User: How can a small helical binder suit a surface where exposed hydrophobic side chains lie among charged and polar ones, mostly on loops? The target is acyl-[acyl-carrier-protein]--UDP-N-acetylglucosamine O-acyltransferase from Campylobacterota, and the design is a 66-residue minibinder.

Target sequence: MSQNQNNIHSSVIIENGAKIASNVIIGPFCHIGKNVELKDGVILQSNIILRGKLEVDEGVKIFSFSTIGSDISDIKIGEKTHIREFTQIGAQESEDGSNKKIIIGANNFLMGYVQVFSGVELGDFCIVTNAVRLYENVKCQDRVILGGFSVIEANNTIGTGVMIGGASVVDSDIPPFMLVEGNKATIKGLNAIGLRRRLENRGDIEDIKAVFKKILGDGADKILAQEIADTNPNEFIKKLASFVASSNIK

Starting binder: GSSAAEREAQKLMYQELLELIPDTFDDPKAMKELEELLKEFIRKFGGLPSARLQIKSFRNFIEDFR

Structure prediction before any mutation:
């Protein structure tokens, strides 16, 4: 019996204009708008609504009862990203009336009940856990982990390798490789667990700690951060220092 | 209830589990590593009510992405 080969359920509504690759699987009661493109290997589970200008790249899997887009949205979702149930991306009315492009990168895992607002940019390999809200124009760099029920307030940038603890409210830019938590969230130190998984040389974590203490220990020191970014050979330290030098960290 | 030290250990190990997820998309060895770490997490913290959602989420992830 051809299960993955017979592949678009008869209850699915596809508006004229949609571009759907021949191997896409679409389960029952999905609605695909006219300006939607679904590339190779995409799977839509059931009861999914896709609207507006939307590009869904190869191997993306979207789980039941998720809604992506509105009639006026412009959204791109990168390859192999997984989007769990009841997640809404660009489907909510923005507080400021804006309609800015949403870009979600590759290999992300969005859990259930996530909300992503207009203008959000999410990098690659991020984990957005249950019920997280990303408000307008939030930018998450690669490999960010957002703990469940957390909120990232509008217009903030979350640096690569950051871990946000559960039930946090983040109201500022967060430098790379930090662990933050609380409502309102404060930096608790380095995301040592994440760093150990990515560093080739384990001694480098001590060097990163030392830089963190120098440029953020008594509040952000942008002048020292810029000097370190310009002179230090370590790419992780350059990322941390460059971010601190150029961002709106308190 | 659990002690402050026990809750901190639970939080750290849960973070280790989360940090493994991105690697599983391209590396079958990472999925094995995740499965083994989850077994250890269940052994250490499975009796705590606060771990129930954590464990369920990872069991669901493994089932879906195995």
């Amino acid at each position: 019996m051809s299960q993955n080969q017979n592949n678009i359920h008869s209850s699915v509504i596809i508006e004229n204009g949609a571009k759907i690759a021949s191997n896409v699987i679409i389960g029952p009661f999905c609605h695909i708008g006219k300006n939607v493109e679904l590339k190779d290997g995409v799977i839509l589970q059931s009861n999914i609504i896709l609207r507006g200008k939307l590009e869904v790249d190869e191997g993306v899997k979207i789980f039941s009862f998720s809604t992506i887009g509105s009639d006026i949205s412009d959204i791109k979702i990168g390859e192999k990203t997984h989007i769990r149930e009841f997640t809404q991306i660009g489907a909510q009315e923005s507080e400021d009336g804006s309609n800015k492009k949403i870009i979600i990168g590759a290999n992300n895992f969005l859990m259930g009940y996530v909300q992503v607002f207009s203008g959000v940019e999410l990098g690659d390999f991020c984990i957005v856990t249950n019920a997280v809200r990303l408000y307008e124009n939030v930018k998450c760099q690669d490999r960010v982990i957002l703990g469940g029920f957390s909120v990232i307030e509008a217009n903030n940038t979350i640096g690569t390798g950051v871990m946000i603890g559960g039930a946090s409210v983040v109201d500022s830019d967060i430098p790379p490789f930090m662990l933050v938590e609380g409502n309102k969230a404060t930096i608790k130190g380095l995301n040592a667990i994440g760093l150990r998984r990515r560093l080739e040389n384990r001694g480098d974590i001590e060097d990163i700690k030392a830089v963190f203490k120098k440029i953020l220990g008594d509040g952000a020191d942008k002048i020292l951060a810029q000097e370190i970014a310009d002179t230090n050979p370590n790419e992780f330290i350059k990322k941390l220092a460059s971010f601190v030098a150029s961002s709106n960290i308190k | 209830g659990s002690s402050a030290a026990e809750r901190e250990a639970q939080k750290l190990m849960y973070q280790e589990l989360l940090e493994l997820i991105p690697d599983t998309f391209d590396d079958p060895k990472a999925m094995k590593e995740l499965e083994e770490l989850l077994k250890e997490f269940i052994r250490k913290f499975g009796g705590l009510p606060s771990a129930r959602l954590q464990i369920k989420s990872f069991r669901n992830f493994i089932e879906d992405f195995r």

Reply: It has to balance covering nonpolar surface against the cost of taking water away from polar groups. All the structures and binding changes here are computed by a model, not measured. Each variant is made from and compared with the template, meaning the best design so far.

User: In binder helix 2, Glu33 forms a salt bridge with target Arg197. What does E33Q do?

Reply: The predicted effect is neutral, so the template stays. Gln33 only grazes Arg197, and binder Asp26 loses its bridge to target Lys80. These charge pairs may add little, as is common where water competes for them.

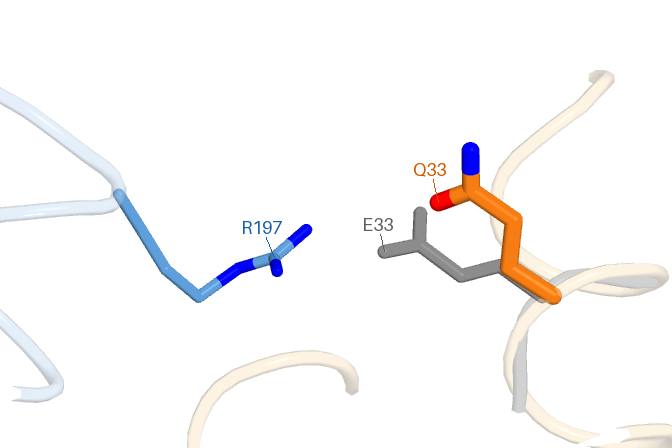
E33Q is shown beside target Arg197, with the old side chain gray, the new one orange and the target blue. Each close-up shows one of several predicted models, with close polar atoms joined by dashes; the text follows the consensus of the predictions, so the two can differ.

User: Glu19, in binder helix 1, lies against target Ile145, Ile193 and Gly194, hydrogen-bonds to Asn191 and pairs with Arg198. What about E19Q?

Reply: Predicted binding is about the same. Gln19 keeps both isoleucines and the hydrogen bond but gives up Gly194 and Arg198, which suggests that the charge is dispensable.

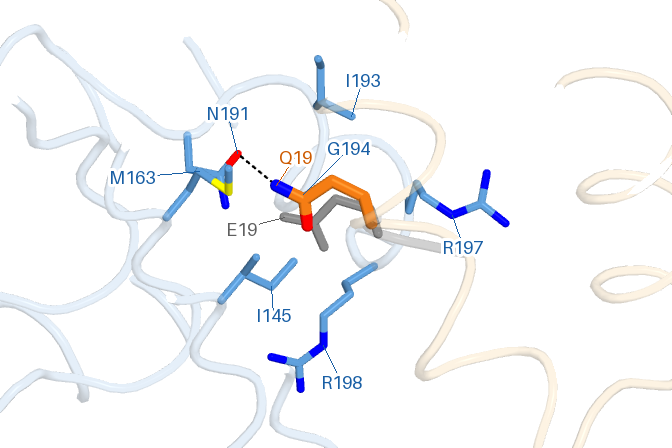
E19Q is shown with target residues including Ile145, Asn191, Ile193 and Arg198.

User: Binder Leu12 in helix 1 touches target Ile193, while Asp64 in helix 3 meets target Phe63 and bridges to Arg84. How does L12S/D64E fare?

Reply: Together they have a neutral predicted effect. Ser12 hardly reaches Ile193, and Glu64 stays against Phe63 while switching its bridge to target Lys61. Both positions may be tolerant, or the mutations may offset each other.

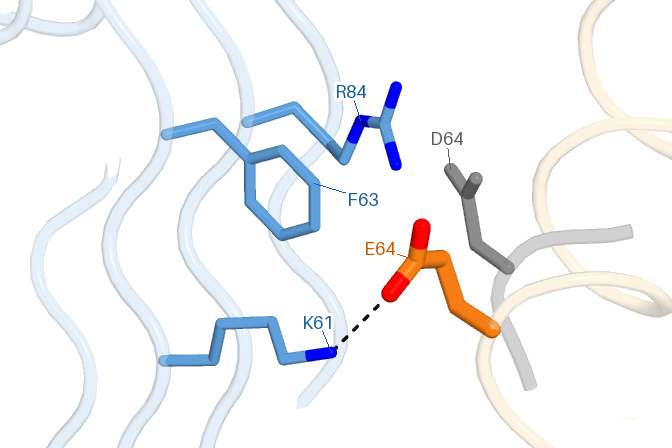
D64E is shown with target Lys61, Phe63 and Arg84.

User: What if E19D shortens the binder glutamate that reaches past target Ile145 and Ile193 to Arg198?

Reply: The predicted effect is negative, and Glu19 stays. Asp19 retains the packing and the bond to target Asn191 but loses Arg198, while binder Ile21 and Pro22 lose target Phe109 and Phe125, respectively. Glutamine also lacks the bridge, so the likelier problem is a charge held close to the backbone beside hydrophobic surface.

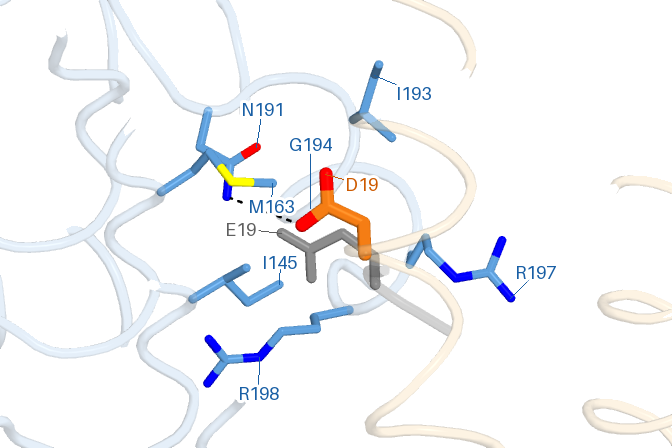
E19D is shown with target residues including Ile145, Asn191, Ile193 and Arg198.

User: Ser57, in binder helix 3, just brushes target Asn130. What happens with S57N?

Reply: Its predicted effect is positive, and this variant becomes the template. Asn57 hydrogen-bonds to Asn130 and rests against target Met111, so the longer amide seems to span a gap that serine leaves. Binder Glu19 and Asp23 also gain interactions with target Arg198.

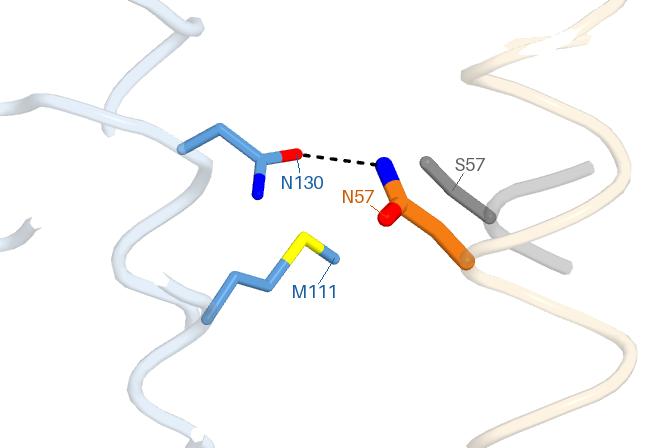
S57N is shown with target Met111 and Asn130.

User: Phe65, in binder helix 3, leans on target His82. What does F65Y do?

Reply: The prediction is essentially unchanged. Tyr65 keeps that contact and adds a hydrogen bond to His82, which may only repay the cost of removing water from the hydroxyl.

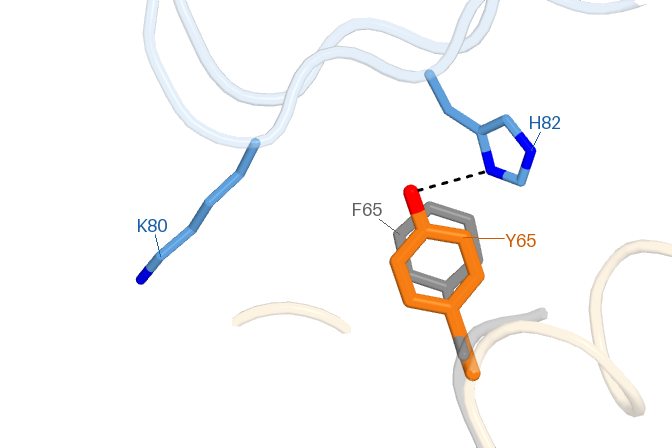
F65Y is shown with target Lys80 and His82.

User: On the same helix, Asn60 lies against target Arg84. And N60T?

Reply: The predicted effect is neutral. Thr60 scarcely touches Arg84, so the original contact probably contributes little.

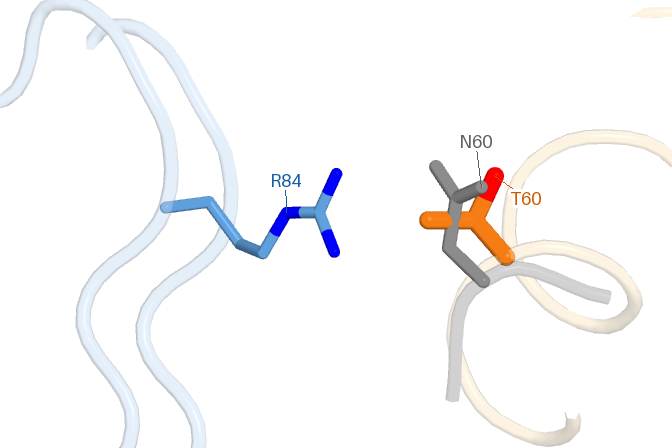
N60T is shown beside target Arg84.

User: Binder Glu19 now also touches target Met163 and has a backbone hydrogen bond with Arg198. How does E19D fare on this template?

Reply: Here too the predicted effect is negative. Asp19 keeps only target Ile145 and Ile193, and binder Asp23 loses its bridge to Arg198. A carboxylate left beside nonpolar side chains without a partner is a plausible cause.

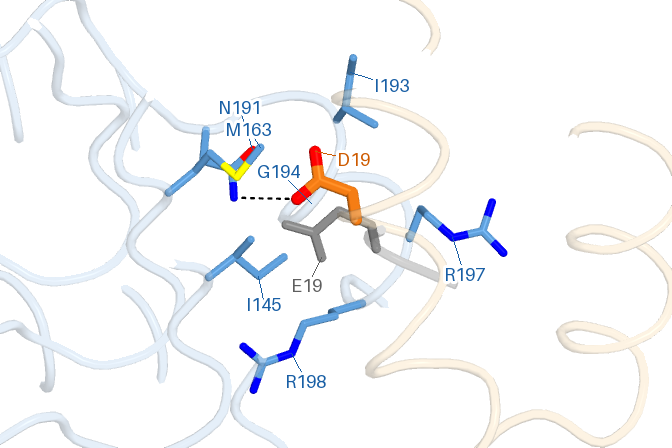
E19D is shown with target residues including Ile145, Met163, Ile193 and Arg198.

User: Leu20, in binder helix 1, rests on target Arg197. What comes of L20F?

Reply: It makes no clear predicted difference. Phe20 also rests on Arg197, while binder Glu33 loses its bridge to that arginine. The ring apparently offers no net advantage.

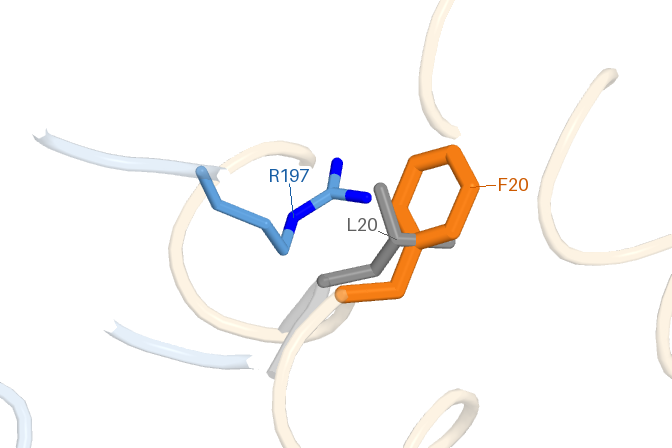
L20F is shown beside target Arg197.

User: Lys11, in binder helix 1, pairs with target Glu181. What if K11D reverses the charge?

Reply: The reversal is neutral in the prediction. Asp11 has no lasting contact with the target, suggesting that this bridge is optional.

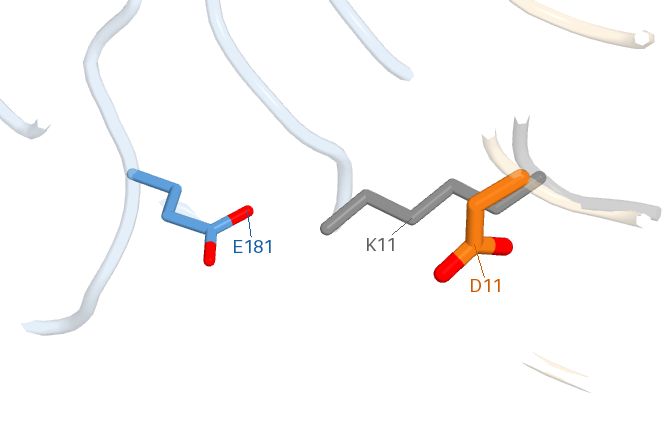
K11D is shown beside target Glu181.

User: In binder helix 1, Pro22 touches target Phe125 and Ile127, and Asp26 now has no stable partner. What about P22Q/D26E?

Reply: The pair has a positive predicted effect, and both mutations enter the template. Gln22 hydrogen-bonds to target Arg198 and the backbone of Phe125 and Arg143, while lying against Ile127, Arg143 and Ile145. Glu26 meets Phe125 and forms a salt bridge with Arg143. Longer reach may explain the gain, and removing proline may steady the helix, but neither mutation can be credited alone.

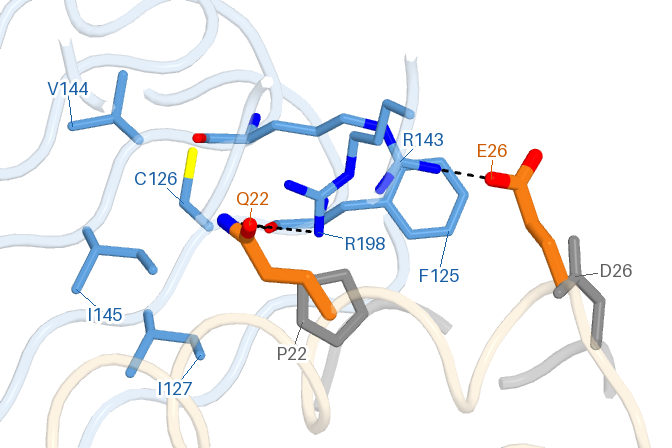
P22Q/D26E is shown with target residues including Phe125, Ile127, Arg143 and Arg198.

User: Binder Glu19 still contacts the target around Ile145, Asn191 and Arg198, and binder Phe61 in helix 3 meets target Phe109. What does E19D/F61L do?

Reply: The predicted effect is negative, so neither is kept. Asp19 bridges to target Arg197 and Arg198 but loses Asn191 and all its packing except Ile193. Leu61 still touches Phe109. The earlier variants make aspartate the likely cause, though leucine's share is unknown.

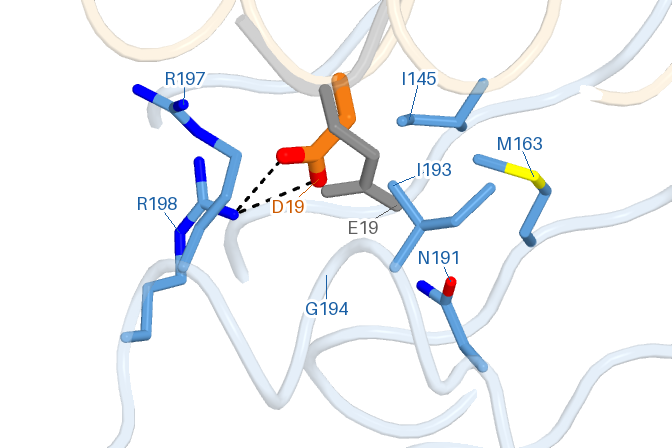
E19D is shown with target residues including Asn191, Ile193, Arg197 and Arg198.

User: And F61Y, which adds a hydroxyl to the binder ring facing target Phe109?

Reply: Predicted binding holds level. Tyr61 keeps the Phe109 contact, so either ring seems to serve.

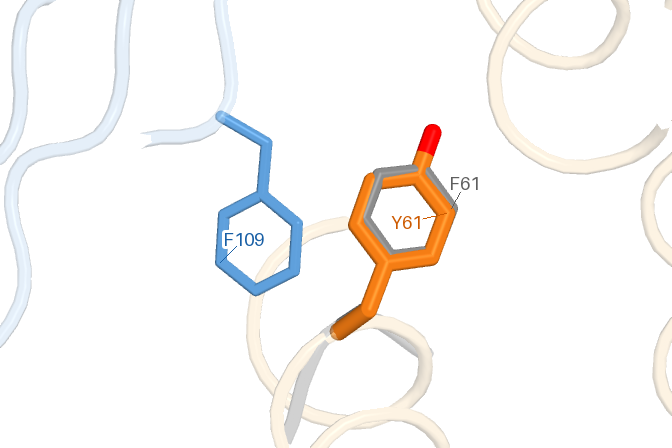
F61Y is shown beside target Phe109.

User: E19S removes most of the binder side chain that spans target Ile145, Asn191 and Arg198. What follows?

Reply: The predicted effect is neutral, and the template keeps Glu19. Ser19 only skims target Ile145, Ile193, Gly194 and Arg197, so the lost contacts don't account for the result. Aspartate's penalty may come from a misplaced charge more than from shortness.

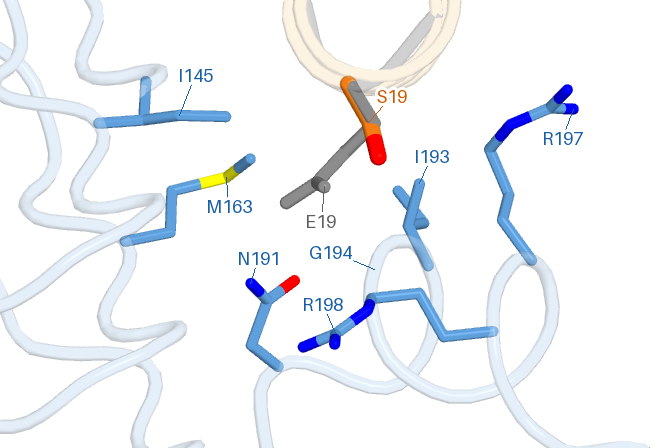
E19S is shown with target residues including Ile145, Ile193, Gly194 and Arg197.

User: What about N60Y, where binder Asn60 touches target Arg84?

Reply: Little changes in the prediction. Tyr60 lies against Arg84 too, and together with threonine it points to a permissive position.

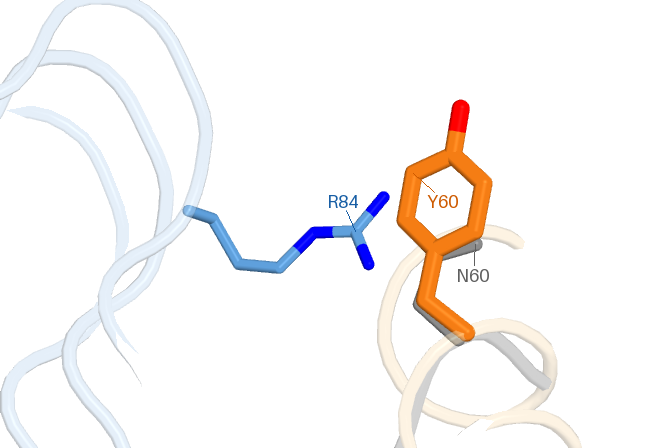
N60Y is shown beside target Arg84.

User: Leu18, in binder helix 1, sits against target Ile127 and Ile145. How does L18A fare?

Reply: The predicted effect is strongly negative, so Leu18 stays. Ala18 keeps Ile145 but loses Ile127. Binder Glu19 also loses its backbone hydrogen bond with target Arg198, and binder Asp64 its contact with target His82. A methyl group probably leaves this hydrophobic patch underfilled and loosens the wider fit.

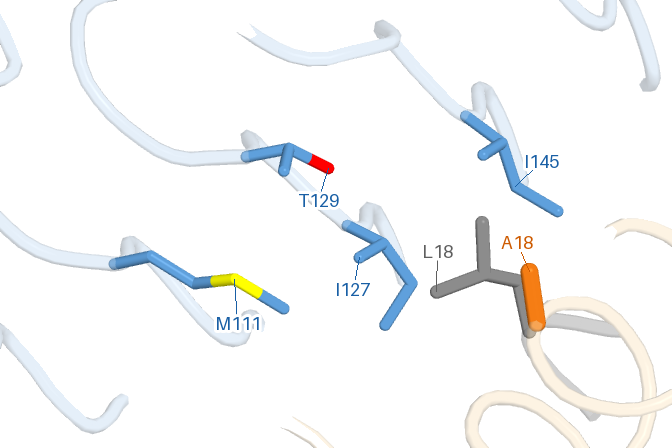
L18A is shown with target Met111, Ile127, Thr129 and Ile145.

User: Ala30, in binder helix 2, has no persistent target contact. What does A30H do?

Reply: A positive predicted effect brings His30 into the template. It only grazes target Arg197. Binder Gln15 gains a hydrogen bond to target Asn191 and contact with Ile193, while binder Glu19 trades target Met163 and Ile193 for Arg197. The benefit may be indirect, as the contacts give no clear explanation.

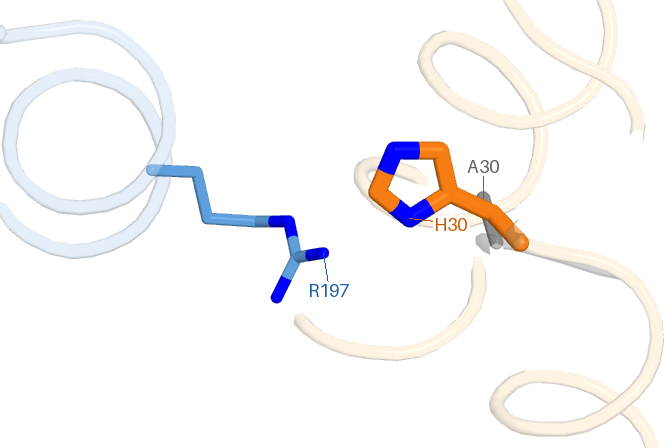
A30H is shown beside target Arg197.

User: Phe58, in binder helix 3, also lacks a regular partner on the target. What about F58V?

Reply: The predicted effect is positive, and Val58 is carried forward. It makes no lasting target contact either, though binder Phe61 now reaches target His82. A smaller side chain might let the helix settle differently, but that is conjecture.

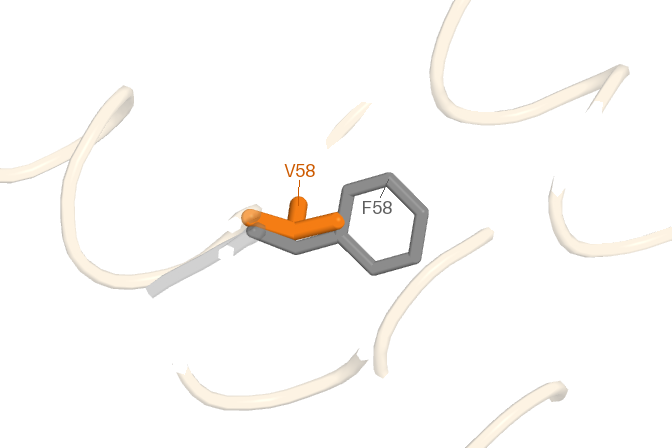
F58V is shown with no target residue near enough to draw.

User: Which design ranks best overall?

Reply: The one carrying P22Q/D26E/A30H/S57N/F58V, whose combined predicted effect relative to the start is strongly positive. Its interface is modelled with confidence, though real binding is unknown.

Final binder: GSSAAEREAQKLMYQELLELIQDTFEDPKHMKELEELLKEFIRKFGGLPSARLQIKNVRNFIEDFR

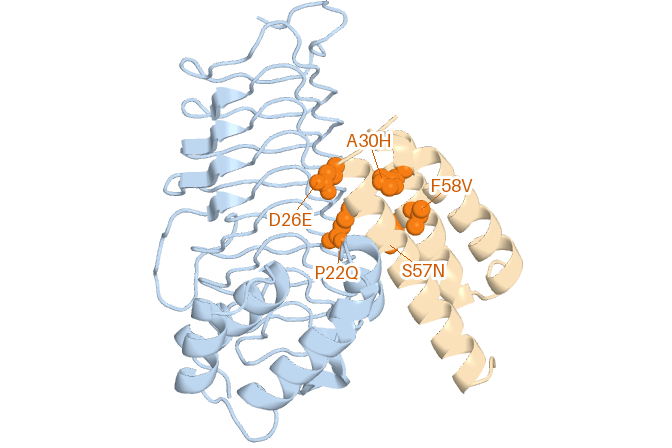
The whole complex shows the target in pale blue and the binder in pale orange, with side chains that differ from the start as orange spheres.

User: So what does this target want from a binder?

Reply: The predictions favor a substantial hydrophobic side chain at binder position 18, where leucine covers the target patch around Ile145. Nearby, they favor polar groups with enough reach: Gln22 and Glu26 as a pair, engaging the target's loop backbone, Arg143 and Arg198. On helix 3, they favor the amide of Asn57 against target Asn130 and Met111. Binder Phe61 and Phe65 cover the area around target Phe109 and His82, and either accepts tyrosine. Binder His30 and Val58 are also preferred, for reasons that direct contacts leave open.

The mutations to avoid are alanine at binder position 18 and aspartate at 19, although glutamine and serine are tolerated at 19. The salt bridges from binder Lys11 and Glu33 appear expendable, and larger rings at 20 or 60 bring no predicted gain. Overall, the predictions favor keeping the hydrophobic patch covered and placing polar groups where they can reach a partner.